# Side-chain replacements in a minibinder against acyloxyacyl hydrolase

The target was acyloxyacyl hydrolase from Rhodobacterales, possibly a single domain of it.

Target sequence: MKRHLISLLACGLGLPGSALADSSVIGLTRDGTNRGSGIVAEYHWTGALAEGDRFTAGWATSVLADNNHNGFVGFGVSAEYQISGQNFIEASFMPGYYKEGDVDLGGHMHFRSTLGIGTNITDSAALSFAFSHISNGGLNDRNPGMDMVMLRLTRRY

Starting binder sequence: VDDDDDDEDDEDGLDPDNPHMKFFRKFFKLMKKILKDNGKMDEEDEKVLEIFEKFFYFAMALR

Folding the sequences together gives this model.
């Protein structure tokens, strides 16, 4: 029963602009400070908030886990700007939940910001390289933050 | 015009008391070089890139 309610709530949040996410991201992450490697997975509703000729903004959700046993799950906004039709800039801001493993970042509530560049390989596939930062935004006195780079593969449906 | 009074983020961004900003600045410089070398960026593209940079700088400065 509760699992069905959670699924219905997630579907309801996806209804504006598109019933289902219209793209997904799989990525590899590297945290140079703590020598961690991980994976990130995202779903995007790329035009739900704004859509123009070269600019889209929409909702996004993301999960990240690394081999230092840290995790993050977030939901927020993402934007994409097409430079030439082949190259693009992407950015996102996702409030979320940080689960501490080996790295204490100061509490659970965190914010992940991502900025990257990419190239459209085909109409349905893109490759991008991004810098990402996770911090608690000062919600806790201890806020060391985490910086990582990502290699990202995007599939557009 | 090259004197770049915009050095305000250089001086503070290069300040060792915030290594996250230093990493971001290096990444962003590389990103700009890749975009400049790979594509023709017009004035509008440069303006949008600056908006993304400032947003990300603000997001990192929230600490």
């Amino acid at each position: 029963m509760k699992r069905h309610l959670i699924s219905l709530l997630a579907c309801g949040l996806g209804l504006p602009g598109s019933a289902l996410a219209d793209s997904s991201v799989i990525g590899l992450t590297r945290d140079g400070t703590n020598r961690g490697s991980g994976i990130v997975a995202e779903y995007h509703w790329t035009g739900a908030l704004a859509e123009g000729d070269r600019f889209t903004a929409g909702w996004a959700t993301s999960v990240l886990a690394d081999n230092n046993h840290n995790g993050f799950v977030g939901f927020g906004v993402s934007a994409e700007y097409q430079i030439s039709g082949q190259n693009f800039i992407e950015a996102s801001f996702m409030p979320g939940y940080y689960k501490e493993g080996d790295v204490d970042l100061g509490g659970h509530m965190h914010f992940r910001s991502t900025l990257g560049i990419g190239t459209n390989i085909t109409d349905s596939a893109a490759l991008s390289f991004a810098f990402s930062h996770i911090s608690n935004g000062g919600l806790n006195d201890r806020n060391p933050g985490m910086d990582m780079v990502m290699l990202r593969l995007t599939r557009r449906y | 015009v090259d004197d770049d009074d915009d050095d305000e983020d250089d001086e503070d961004g290069l300040d060792p008391d915030n290594p996250h900003m230093k990493f971001f600045r290096k990444f962003f410089k590389l990103m700009k070089k890749i975009l400049k070398d790979n594509g023709k960026m017009d004035e509008e593209d440069e303006k949008v890139l600056e908006i993304f940079e400032k947003f990300f700088y603000f997001a990192m400065a929230l600490r």

All structures and all effects on binding were inferred from computation, not measured.

## E44F

With E44F, binding to the target was predicted to be better than for the starting design. Binder E44, in helix 3, had only grazed target Y81, whereas the phenylalanine packed against it. This aromatic contact may have outweighed the loss of a backbone hydrogen bond between binder R63 and target G138. The mutant became the running best.

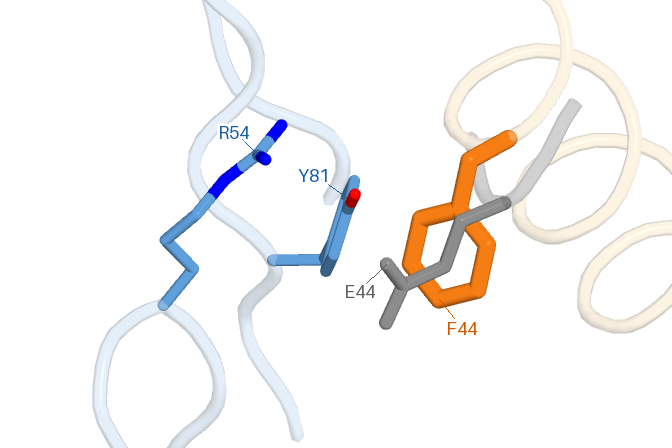
E44F near target R54 and Y81, with the old side chain in gray, the new one in orange and target residues in blue. Dashes in these pictures mark polar contacts in a single prediction; the description keeps to bonds found in a majority of the models.

## H20E+F23E+M41L

H20E+F23E+M41L produced far weaker predicted binding and was discarded. In helix 2, binder H20 had hydrogen-bonded to target D147 and the P144 backbone, and binder F23 had rested on target F131 and D147. Binder loop residue M41 had contacted target I83. The mutant could not be placed reliably. Two new carboxylates near target D147 may have been repelled, although no replacement was tested alone.

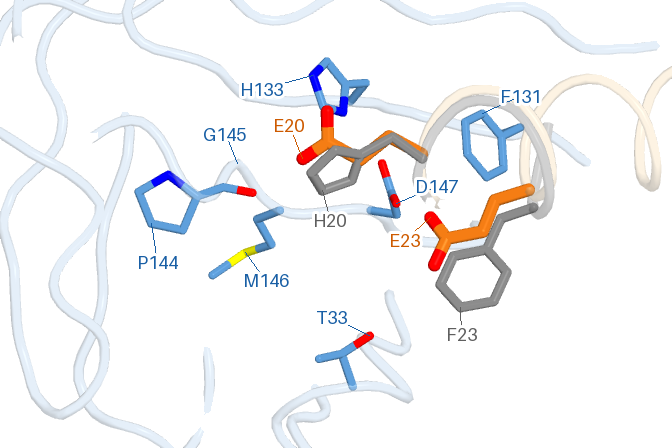
H20E and F23E, superimposed on the earlier pose, near target F131, H133, P144 and D147.

## M41R

Versus the running best, the M41R mutant was predicted to be much the weaker binder, and it was dropped. The binder's methionine had lain against target I83, and with arginine no dependable binding mode emerged. A charged group probably suited this nonpolar contact poorly.

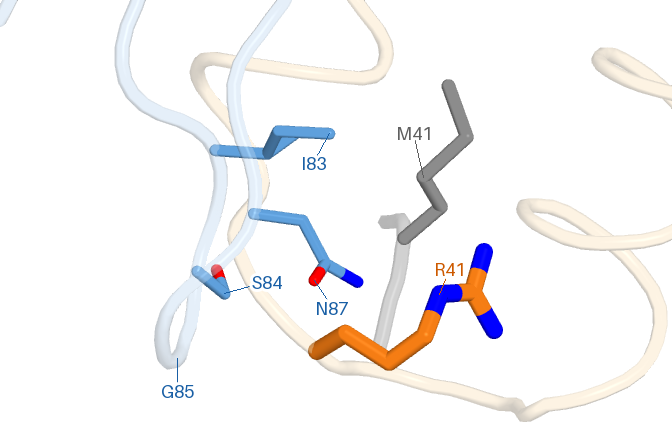
M41R, overlaid on the earlier pose, with target I83, S84, G85 and N87.

## F44I

The prediction placed F44I far below the running best, so F44 stayed. The binder's ring had packed on target Y81, whereas the isoleucine mutant had no well-defined position on the target. A short, branched side chain may fit badly here, but lost packing alone did not explain the drop, since the original glutamate had also made little contact.

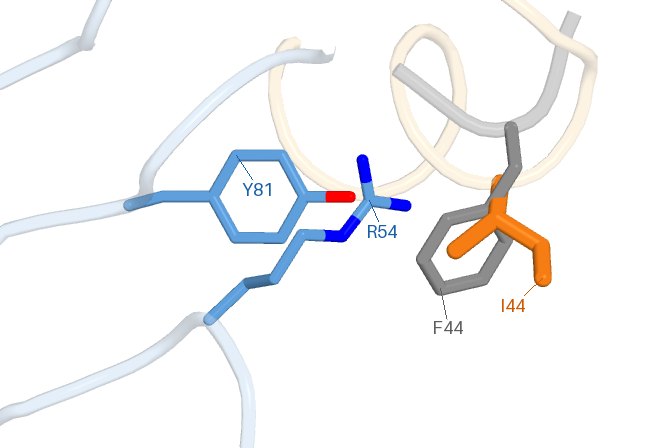
F44I beside target R54 and Y81.

## L62K

For modelled binding, L62K was strongly detrimental and was not kept. Binder L62, in the C-terminal loop, had only brushed target G137, yet the mutant's placement was uncertain. So slight a contact did not account for so large an effect.

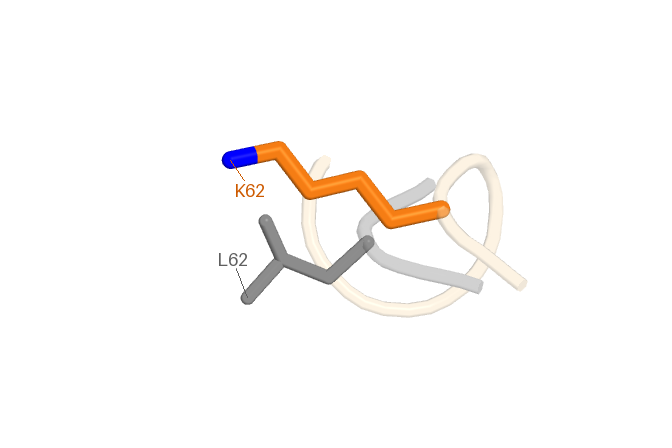
L62K, superimposed on the earlier pose, with no target residue close enough to draw.

## F23L+F27H+M31R

With F23L+F27H+M31R, binding was expected to be far poorer, and the mutant was rejected. Along binder helix 2, F23 had contacted target F131 and D147; binder F27 had covered target F129, A130, F131 and V149; and binder M31 had lain across target L115, G116 and I117. No trustworthy complex was obtained. Histidine and arginine plausibly mismatched this hydrophobic surface, but the individual effects could not be separated.

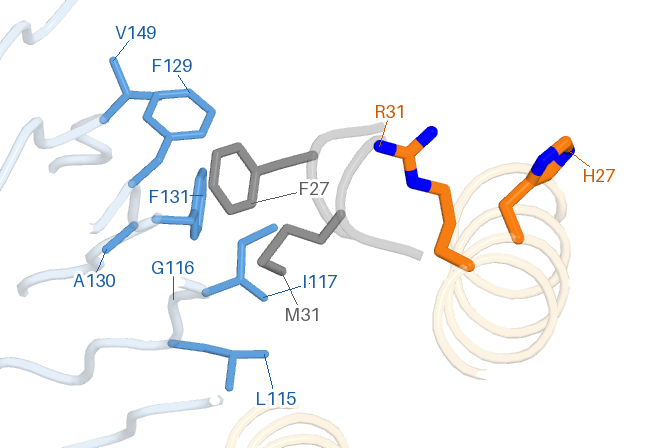
F27H and M31R, overlaid on the earlier pose, near target L115, I117, F129 and F131.

## F23R

F23R produced tighter predicted binding and was carried forward. Like the phenylalanine, binder R23 packed against target F131 and D147, but it added a salt bridge to D147 and a hydrogen bond to target T33. Arginine appeared to suit this border between nonpolar and acidic surface, because its aliphatic stem can pack while its tip pairs with a carboxylate.

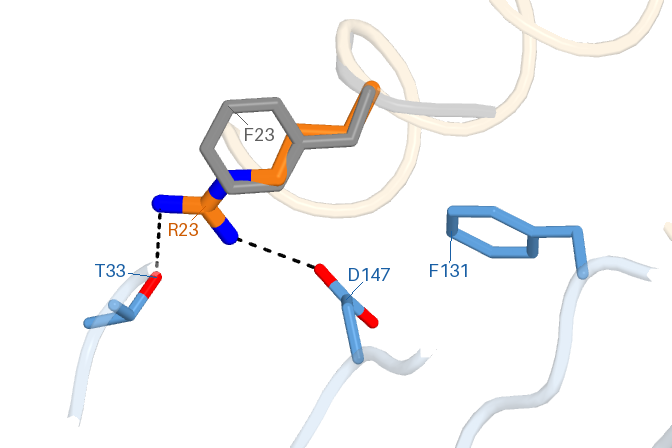
F23R with target T33, F131 and D147.

## F44E+F56Q+Y57L

Versus the running best, the F44E+F56Q+Y57L mutant was computed to be the stronger binder, and it took that place. The restored binder E44 exchanged packing on target Y81 for a salt bridge with target R54. Binder Q56 retained the phenylalanine's contacts with target S113, T114 and L115, and added hydrogen bonds to the S113 side chain and the S113 and T114 backbones. It gave up target F131, which binder M60 now contacted. Binder position 57 made no lasting contact as either residue. The new polar interactions may have supplied the gain, though no single replacement could be credited.

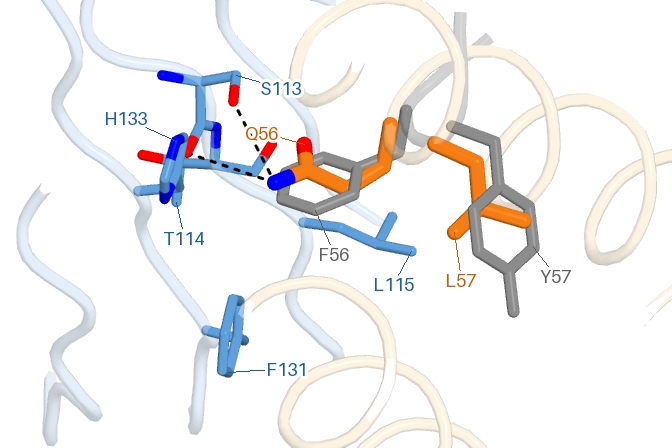
F56Q and Y57L, with target S113, T114, L115, F131 and H133.

## A59H

The calculation put A59H about level with the running best, and alanine was retained. Binder A59, in helix 3, had touched only target F93. Histidine also reached target F111, R112, S113 and H133, and hydrogen-bonded to S113 and S135. However, binder Q56 lost its bonds to the target backbone, which may have cancelled the benefit.

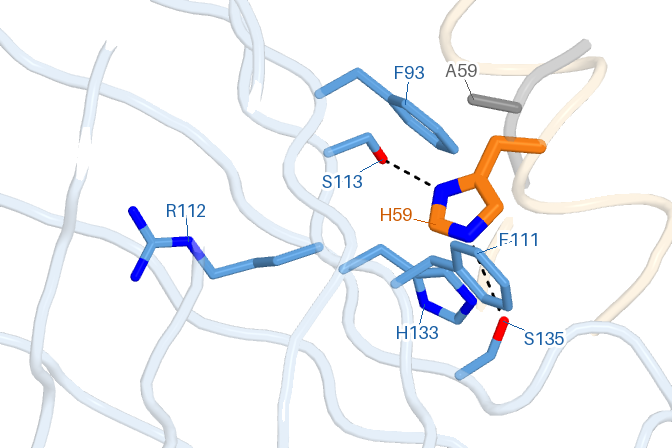
A59H among target F93, F111, R112, S113, H133 and S135.

## F52I

As far as predicted binding went, F52I was detrimental and was set aside. Binder F52, in helix 3, had spanned target Y81, I89, A91 and L115, while isoleucine reached only I89 and L115. Binder Q56 also lost its hydrogen bond to target T114, although binder D45 gained contact with target Y81. The site seemed to need the ring's reach as well as its hydrophobicity.

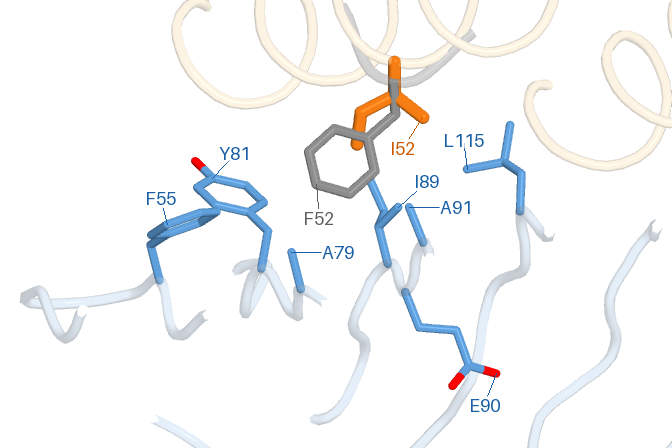
F52I with target Y81, I89, A91 and L115.

## L30Y+F52H+Q56K

With L30Y+F52H+Q56K, binding was predicted to be much poorer, and the running best stood. In helix 2, binder Y30 lost the leucine's faint contact with target F129. Binder H52 hydrogen-bonded to the target E90 backbone but no longer met Y81 or A91. Binder K56 packed on target L115 and F131, yet of the glutamine's hydrogen bonds it kept only that to the S113 backbone. Binder A59 also left target F93. Thinner packing and rearranged hydrogen bonds may have acted together.

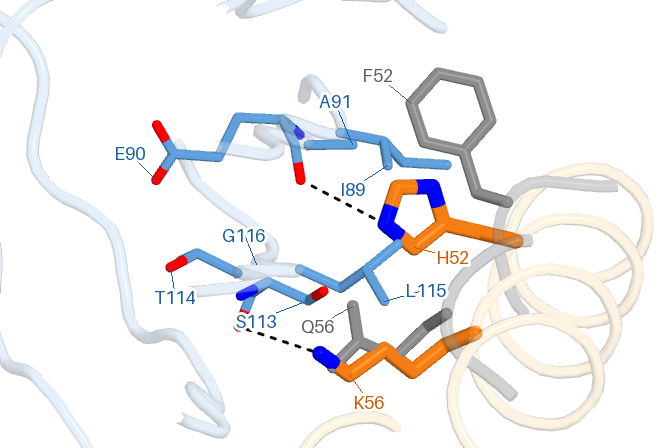
F52H and Q56K near target I89, E90, A91, S113, T114 and L115.

## E50R

E50R left computed binding essentially unaltered and was not adopted. Neither side chain at this helix 3 position engaged the target consistently, which probably explained why the charge reversal was tolerated. New contacts of binder D45 with target Y81, and of binder F52 with target F55, brought no evident gain.

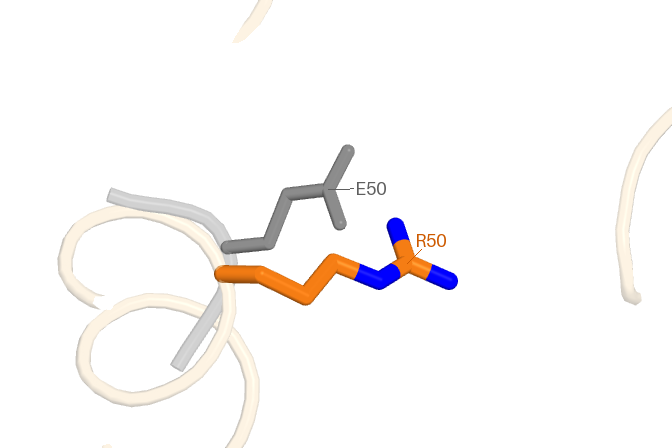
E50R, with no target residue near enough to be shown.

## K40F

Versus the running best, the K40F mutant was modelled as the weaker binder and was discarded. This binder loop position kept its backbone hydrogen bond to target S84, and the ring added packing on target N87. Elsewhere, binder F27 parted from target V149 and binder I34 from target I117, suggesting that the local gain came at the expense of helix 2 packing.

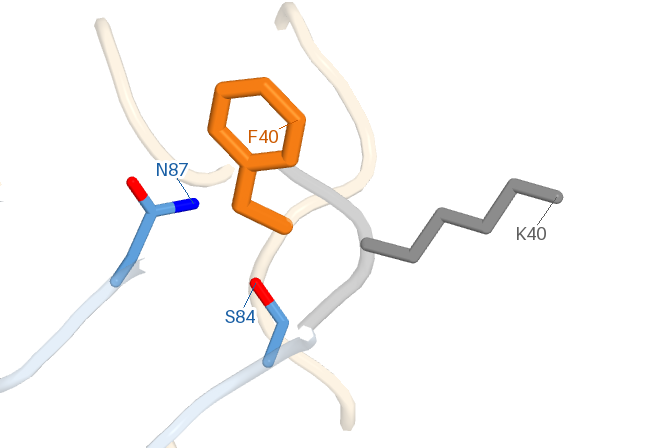
K40F beside target S84 and N87.

## E44D

The prediction placed E44D roughly level with the running best, so glutamate remained. The shorter binder aspartate lost the salt bridge to target R54, while binder D45 gained packing on target Y81. The bridge appeared dispensable, perhaps because binder D45 also paired with target R54.

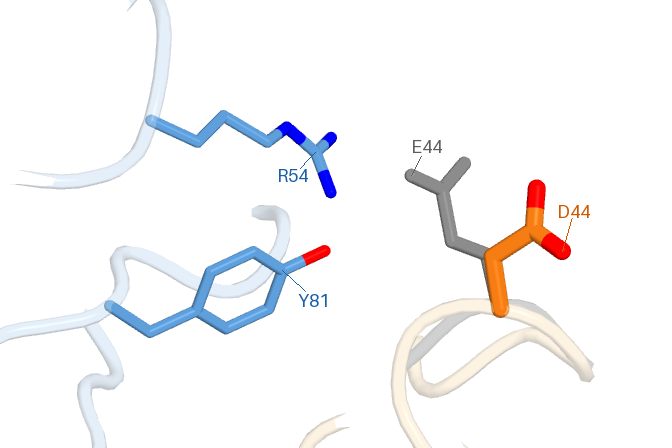
E44D with target R54 and Y81.

## F24A+L30F+M60I

For predicted binding, F24A+L30F+M60I was about neutral and was not carried forward. In helix 2, binder A24 kept target F131 but lost L115, while binder F30 settled against target F129, which leucine had scarcely reached. In helix 3, binder I60 kept target H133 but lost F131. Binder Q56 traded several contacts for a hydrogen bond to the target F131 backbone, and binder E53 picked up target L115. Gains and losses may have balanced.

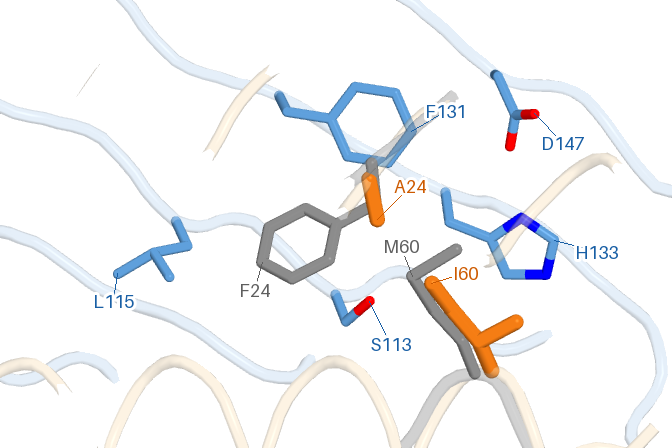
F24A and M60I near target L115, F131 and H133.

## L49N

With L49N, binding was expected to be far poorer, and leucine was kept. Binder L49, in helix 3, had packed against target I89, and the mutant gave no reliable arrangement on the target. A polar amide was probably a poor partner for that aliphatic side chain.

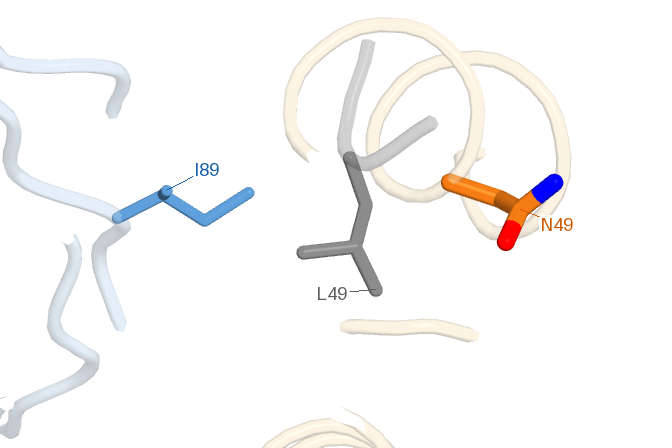
L49N, superimposed on the earlier pose, beside target I89.

## The final design and what the predictions favored

The best design overall carried F23R+F56Q+Y57L, with position 44 back at its original glutamate. It was predicted to bind far better than the start, and its interface was modelled with confidence.

Final binder sequence: VDDDDDDEDDEDGLDPDNPHMKRFRKFFKLMKKILKDNGKMDEEDEKVLEIFEKFQLFAMALR

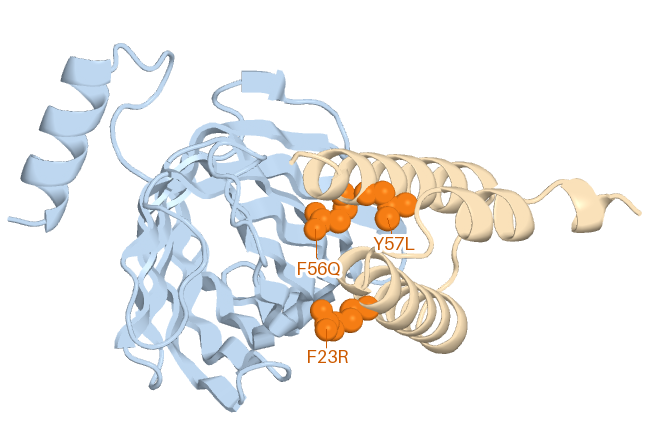
The final complex, with the target in pale blue, the binder in pale orange and the side chains that differ from the start as orange spheres.

The predictions favored a hydrophobic binder face laid across the target's strands. Single replacements supported a large aromatic ring at binder position 52, over target Y81, I89, A91 and L115, and nonpolar side chains at binder positions 49 and 41. Binder F27 and M31 covered the patch around target I117, F129 and F131, although they were changed only in combination.

Polar residues were favored where they had partners: binder H20 and R23 at target D147, binder Q56 at target S113 and T114, and binder D45 at target R54 and Y81. Of these, only R23 was shown to help on its own, and D45 was never varied. Binder position 44 accepted phenylalanine or an acidic residue, but not isoleucine.

The predictions argued against arginine at binder position 41, asparagine at 49, isoleucine at 52, phenylalanine at 40 and lysine at 62. Less directly, they disfavored acids facing target D147 and polar groups on the hydrophobic patch. New contacts that displaced existing ones did not reliably improve predicted binding.